# Variants of a minibinder against a DUF982 domain-containing protein

The site on this DUF982 domain-containing protein poses a mixed chemical problem. Its helices and nearby loops present leucines among lysines, arginines and acidic side chains, so a binder that covers the nonpolar surface also comes close to charges of both signs. The binder here is an 86-residue miniprotein.

Target sequence: MVKLDDGVFDPAVKVHSARAGQVQHIGSARKAAEWLLNEWPMKIDTAKARVARKACLEVLEGQRKAAAARKAFREAAEEAGILIDDDSRPPTGTVKRNR

Starting binder: SEVMYHLFIIFQLLADDIKEELADKGIPIEFTAELPELNNGELVRIELVNTKTGKTYIMEVTSSVPKKDAVKYFRDTSERALRELQ

Co-folded model of the target and the binder:
């Protein structure tokens, strides 16, 4: 059998899904690839998204470390404006603490 | 199976890579991927189409693909697709 690894992201990359209206946790190169192929925002084919797809392919082929795909996917998500960095965000109803 | 689903994702990424490379040459490609469940989990099949000429190439793989040579298999099928779709 081909030795297939999901390419675990540690930690997962969090993104906003405009279609689902909610946060998605992308925990592996396989999941990131699914996202890049099927869920990517319509404006879509940016240079960083292409880099991320290639990195995910290389990870899933066993040629690169998962961390490389994680970095590339995070950068693509940031460029696309869907990255949720660090903190989980509450839905609506924000409570402010400081300014 | 999990193996077939992983191959499904890999082949979609390969098709996307082919599409990008041929787009750089002005050759428009679209592809359609069949979920493995449609073939009793036995086959991954992706059809690529040159939308200008109608030429097609079909990438297929089963779980019986040689384990040690899977990367070479992916490369060989990609190279053939690049030839046939131009």
């Amino acid at each position: 059998m081909v030795k297939l690894d999901d390419g675990v992201f540690d930690p997962a990359v969090k993104v906003h899904s405009a279609r689902a209206g909610q946060v998605q946790h992308i925990g592996s190169a396989r999941k990131a690839a699914e996202w890049l192929l099927n869920e990517w925002p319509m404006k879509i084919d940016t240079a960083k998204a292409r880099v991320a797809r290639k990195a995910c392919l290389e990870v899933l082929e066993g040629q690169r470390k998962a961390a490389a795909a994680r970095k590339a996917f995070r950068e693509a998500a940031e460029e696309a404006g869907i990255l949720i960095d660090d903190d989980s965000r509450p839905p609506t109803g924000t409570v402010k603490r400081n300014r | 199976s999990e193996v077939m689903y992983h191959l499904f994702i890999i082949f979609q990424l390969l098709a996307d890579d082919i599409k990008e490379e041929l787009a750089d040459k002005g050759i428009p490609i679209e592809f359609t991927a069949e979920l493995p469940e449609l073939n009793n989990g036995e086959l991954v099949r992706i059809e690529l189409v040159n939308t200008k000429t109608g030429k097609t190439y079909i990438m297929e793989v089963t779980s019986s693909v040689p384990k040690k040579d899977a990367v070479k298999y992916f490369r060989d099928t990609s190279e053939r697709a690049l030839r046939e779709l131009q």

Nothing here is measured in a lab: every structure and every effect on binding is a computed prediction.

At the start, the binder's first helix supplies most of the interface. Binder I10, L13 and L14 lie against target L37, L57 and L60, while binder D16, D17 and E20 face target R50, R53 and K54. The second helix reaches the target's N-terminus and its E61. Each trial mutates the current lead, meaning the best binder so far.

## The second helix and the target's N-terminus

Trial 1. K to F at position 67, when placed in the starting binder, favorably shifts predicted binding to the target. Binder K67, in the second helix, rests against target M1 and V2, whereas F67 rests against V2 and L4. A nonpolar ring plausibly suits these aliphatic side chains better than a charged lysine does.

Contacts also change elsewhere. Binder D24 and R75 gain salt bridges to target R50 and E61 respectively, and binder V71 meets E61. Binder V3, H6 and A70 lose their respective contacts with target M1, R30 and V2. The gain may therefore be more than local. F67 is carried forward.

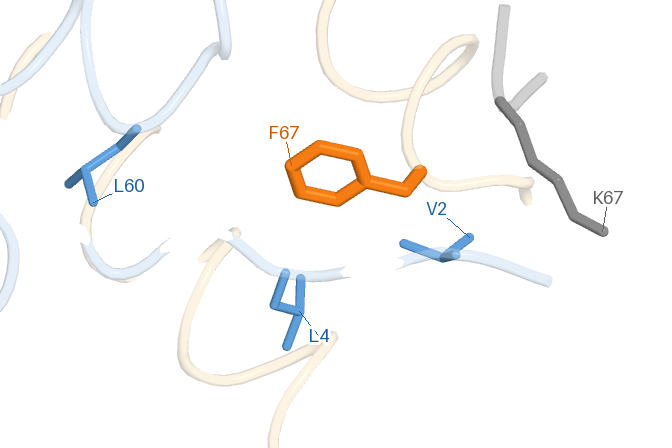
K to F at position 67, with the old binder laid onto the new pose, the old side chain in gray, the new one in orange, and target V2, L4 and L60 in blue. These views use one predicted model apiece and draw its polar contacts as dashes; only those that persist from model to model count as bonds in the text.

## The first helix along the target's leucines and basic residues

Trial 2. The outcome of D to A at position 17 is no real change in predicted binding. Binder D17 forms a salt bridge with target K54, and alanine keeps no stable contact. The bridge seems to add little, perhaps because water solvates the separate charges about as well as they stabilize each other. The current lead keeps D17.

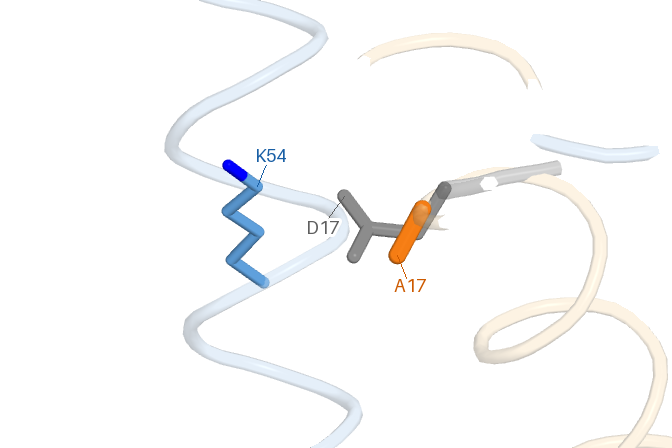
D to A at position 17, beside target K54.

Trial 3. For the variant with D to Q at position 16, the interface is predicted to bind better. Binder D16 both touches target R53 and forms a salt bridge with it. Q16 stays against R53 without the bridge, and binder H6 gains contact with target L60. The longer, neutral side chain may fit along the arginine at a lower cost in lost hydration, or it may ease repulsion among the binder's neighboring acids. Q16 joins the current lead.

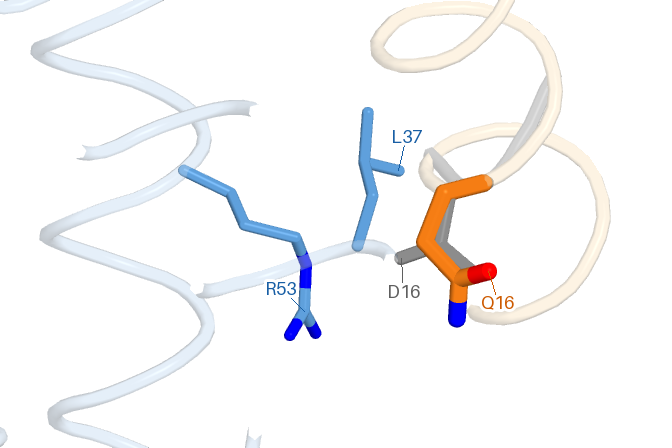
D to Q at position 16, with target L37 and R53.

Trial 4. L to Y at position 13, E to S at position 20 and D to N at position 24, when placed together in the current lead, shift predicted binding sharply for the worse. Beforehand, binder L13 nestles among target A33, L37, R53 and L57. Binder E20 pairs with target R50 and R53, and binder D24 with R50.

The variant cannot be placed reliably on the target, so its contacts are unknown. Tyrosine may be too bulky for the leucine's niche, and the other mutations remove two acids facing arginines, but their effects cannot be separated. None is kept.

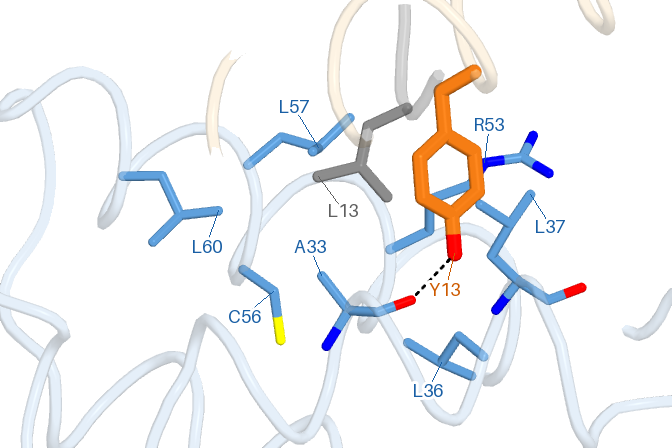
L to Y at position 13, among target residues including A33, L37, R53 and L57.

Trial 5. The outcome of E to D at position 20 is essentially unchanged computed binding. Like the glutamate, binder D20 forms salt bridges with target R50 and R53 and lies near the like charge of target D45. Either length of acid apparently reaches the arginines. E20 stays.

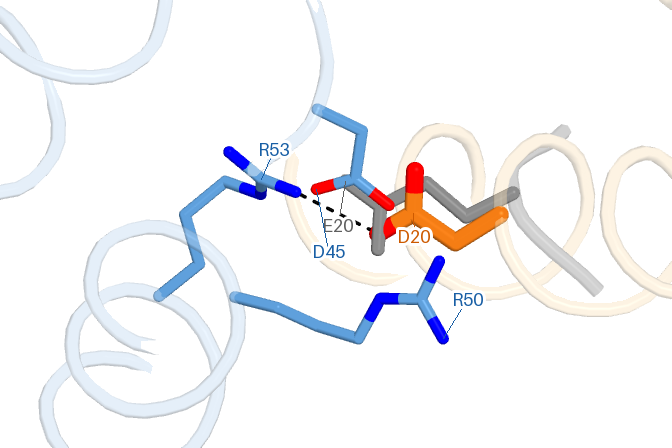
E to D at position 20, with target D45, R50 and R53.

Trial 6. For the variant with E to P at position 2, L to R at position 14 and D to E at position 17, the modelled interface binds better. Binder E2 lies against target L4, which P2 only grazes. Binder R14 preserves the leucine's contact with target L57 and adds a salt bridge to target E61, although it approaches the positive charge of target K54. Binder E17 retains the bridge to K54.

Arginine offers a plausible explanation, since its aliphatic stem can cover a leucine while its tip reaches an acid, but no variant isolates its contribution. All three mutations are carried forward.

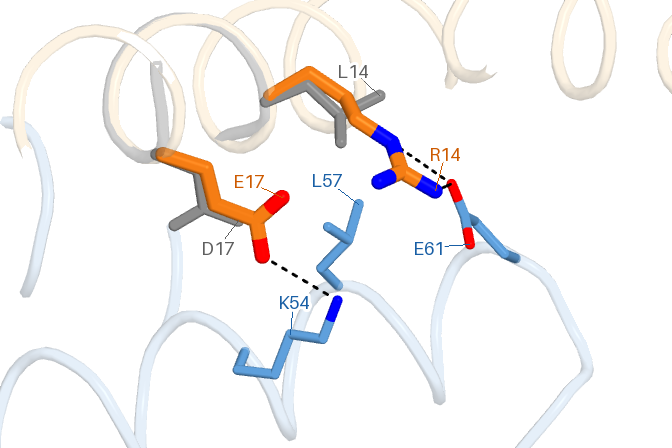
L to R at position 14 and D to E at position 17, with target K54, L57 and E61.

## A binder loop and the middle of the first helix

Trial 7. N to P at position 39, when placed in the current lead, leaves predicted binding where it was. This binder loop position makes no lasting contact with the target as either residue. Proline restricts the backbone, but any stiffening here seems not to reach the interface. N39 stays.

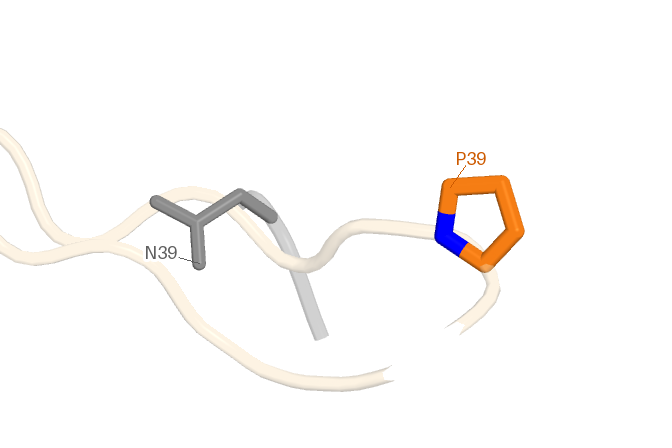
N to P at position 39, with the old binder laid onto the new pose and no target residue near enough to draw.

Trial 8. The outcome of I to W at position 9, L to P at position 13 and E to D at position 20 is a large loss of predicted binding. In the current lead, binder I9 touches target E34 and L60, binder L13 fills its niche between target L37 and L57, and binder E20 pairs with target R50 and R53. The variant yields no trustworthy bound arrangement to compare.

D20 alone makes little difference in trial 5, which points toward the other two mutations. Tryptophan may crowd the interface, while proline removes the leucine side chain and tends to disrupt a helix. Either or both could be responsible, and the current lead is unchanged.

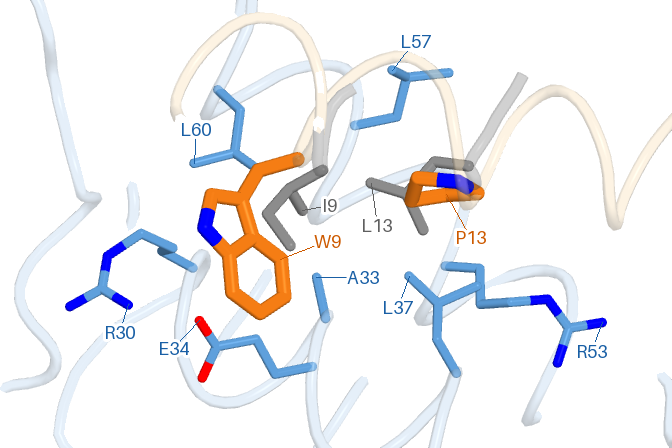
I to W at position 9 and L to P at position 13, with the variant laid onto the earlier design's pose near target A33, E34, L37, R53, L57 and L60.

## The contact with target V2 and L4

Trial 9. For the variant with F to K at position 67, the interface is expected to bind worse. Binder F67 covers target V2 and L4, but the restored lysine reaches only V2. Binder H6 also loses its hydrogen bond to the backbone of target L60, and binder I9 and I10 lose contact with target L60 and E61 respectively. The reversal agrees with trial 1, and F67 stays.

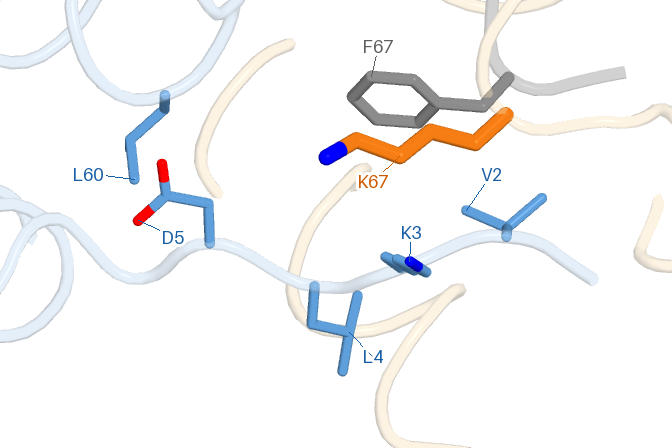
F to K at position 67, with target V2, K3, L4, D5 and L60.

Trial 10. F to Y at position 67, when placed in the current lead, unfavorably shifts predicted binding. Tyrosine still contacts target V2 and L4. However, the hydrogen bond from binder H6 to the target L60 backbone disappears, as do the contacts of binder E20 with target D45 and binder V71 with target E61. Together with the lysine result, this suggests that a polar tip is poorly accommodated here, even on an aromatic ring. F67 is retained.

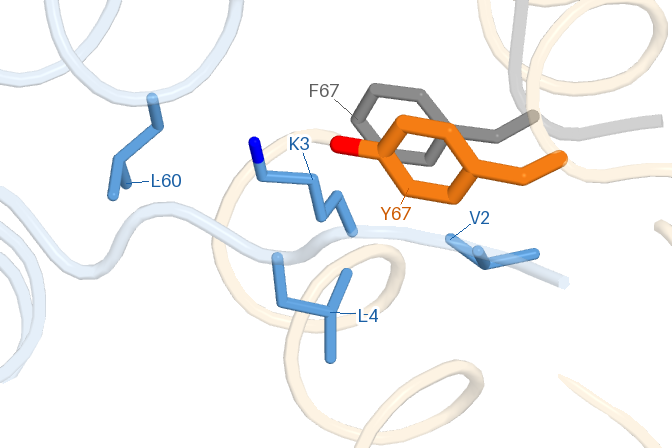
F to Y at position 67, with target V2, K3, L4 and L60.

## In and around the two contact helices

Trial 11. The outcome of F to G at position 11 is a gain in predicted binding. This position lies in the binder's first helix, and neither residue makes a persistent contact with the target. The contacts do not explain the gain, and glycine usually makes a helix less stable. G11 is carried forward.

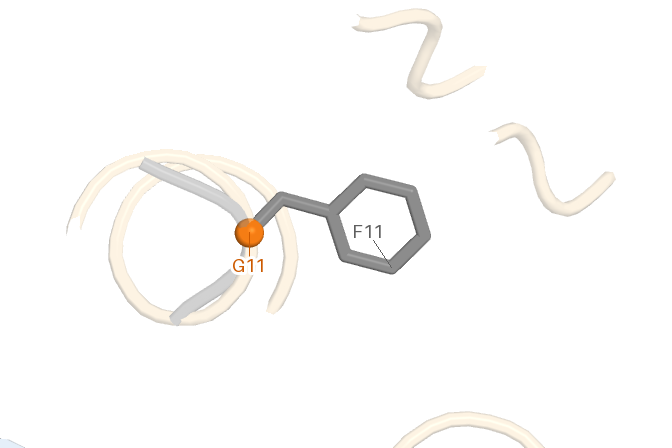
F to G at position 11, with no target residue close enough to show.

Trial 12. For the variant with R to D at position 75, the modelled interface binds about as well as before. Binder R75, in the second helix, forms a salt bridge with target E61, while D75 has no regular partner on the target. The bridge appears dispensable, possibly because binder R14 also pairs with E61. R75 stays.

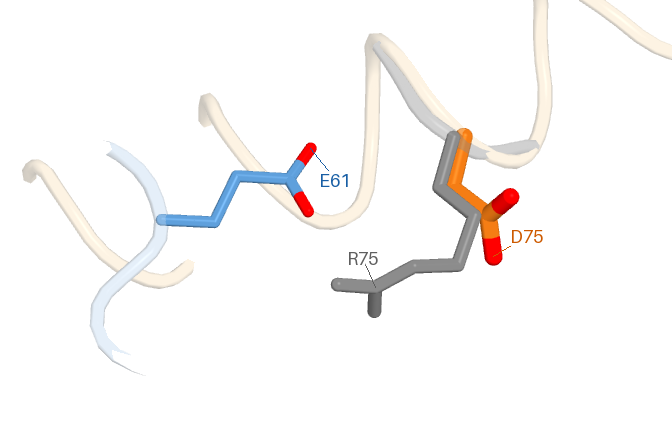
R to D at position 75, beside target E61.

Trial 13. E to R at position 17, when placed in the current lead, leaves expected binding about where it was. Binder E17 bridges to target K54, whereas R17 only brushes target K54 and L57. As with alanine in trial 2, losing this ion pair has no evident cost, even with the charge reversed. E17 stays.

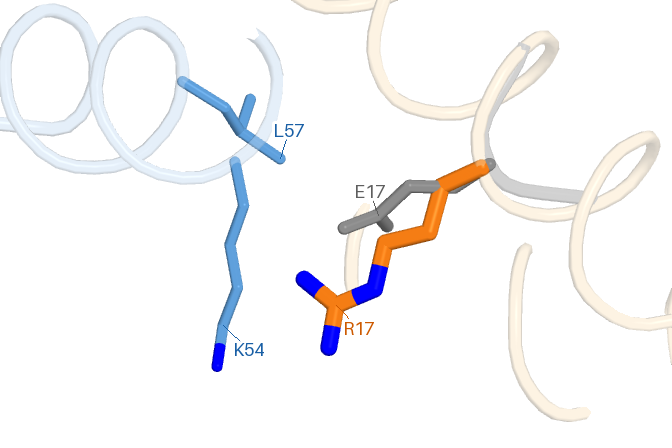
E to R at position 17, with target K54 and L57.

Trial 14. The outcome of P to S at position 2 is no real change in computed binding. Both residues make only glancing contact with target L4. Binder H6 trades its hydrogen bond to the backbone of target L60 for one to the backbone of target D5, and it also meets target D6. Proline itself therefore seems unnecessary for the gain in trial 6, though the current lead keeps it.

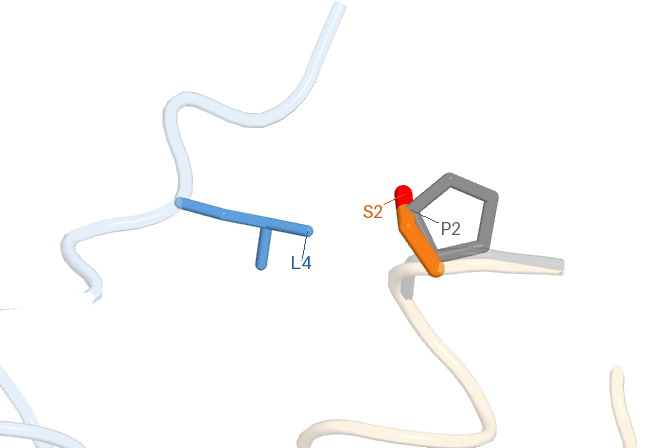
P to S at position 2, beside target L4.

Trial 15. For the variant with Q to K at position 12, the interface is predicted to bind no differently. Both side chains lie against target L37, and lysine adds a hydrogen bond to target N38. That bond may merely replace one to water. Q12 stays.

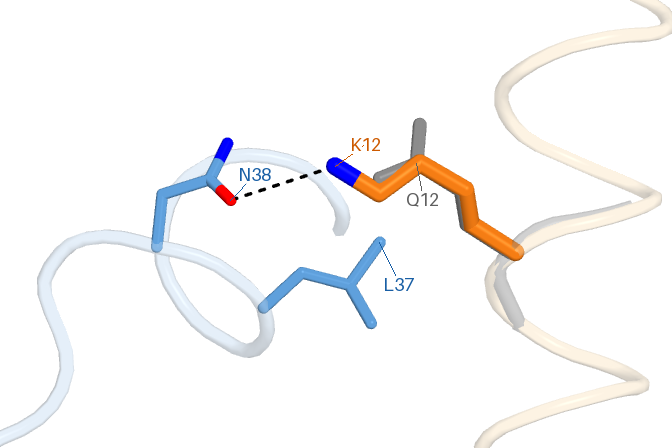
Q to K at position 12, with target L37 and N38.

Trial 16. F to M at position 67, when placed in the current lead, leaves predicted binding much as it was. In this comparison binder F67 contacts target L4, and M67 contacts target V2 instead. Since methionine is tolerated where lysine and tyrosine fall behind, nonpolar character seems to matter more than aromaticity. F67 stays.

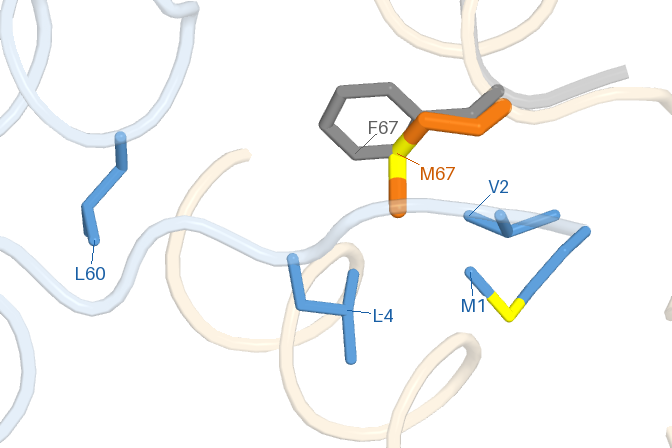
F to M at position 67, with target M1, V2, L4 and L60.

## The whole interface

The best design overall is the lead from trial 11. It differs from the start by P2, G11, R14, Q16, E17 and F67, and it is predicted to bind far better, with a confidently modelled interface.

Final binder: SPVMYHLFIIGQLRAQEIKEELADKGIPIEFTAELPELNNGELVRIELVNTKTGKTYIMEVTSSVPFKDAVKYFRDTSERALRELQ

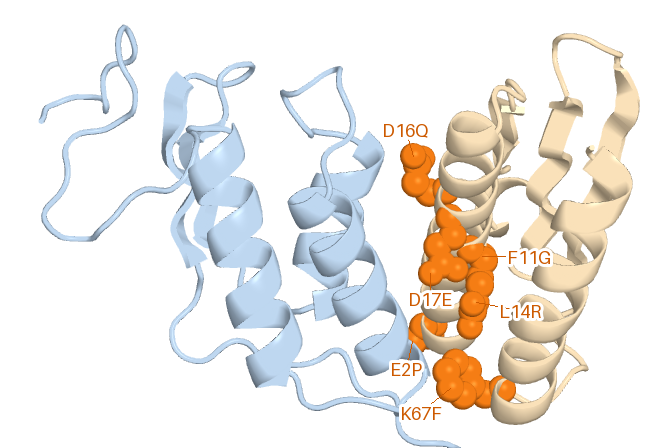
The whole final complex, with the target in pale blue, the binder in pale orange, and side chains that differ from the start as orange spheres.

The predictions favor a helix that lays aliphatic side chains across target L37, L57 and L60, as binder I9, I10 and L13 do. Beside this strip, they prefer glutamine to aspartate at binder position 16, against target R53. Arginine at binder position 14 spans target L57 and E61, though its support comes only from a combined change. Acids at binder positions 20 and 24 complement the target's R50 and R53, and either E or D serves at 20. Near the target's N-terminus, binder position 67 does best with a nonpolar F or M. Glycine is favored over phenylalanine at binder position 11, for no reason visible in the contacts.

Binder positions 2, 12, 17, 39 and 75 tolerate the single substitutions tried, so an extra salt bridge or hydrogen bond need not improve predicted binding. The predictions disfavor K or Y at binder position 67. They also suggest caution with bulky or helix-breaking residues at binder positions 9 and 13: both of the largest losses involve replacing L13, although always alongside other mutations.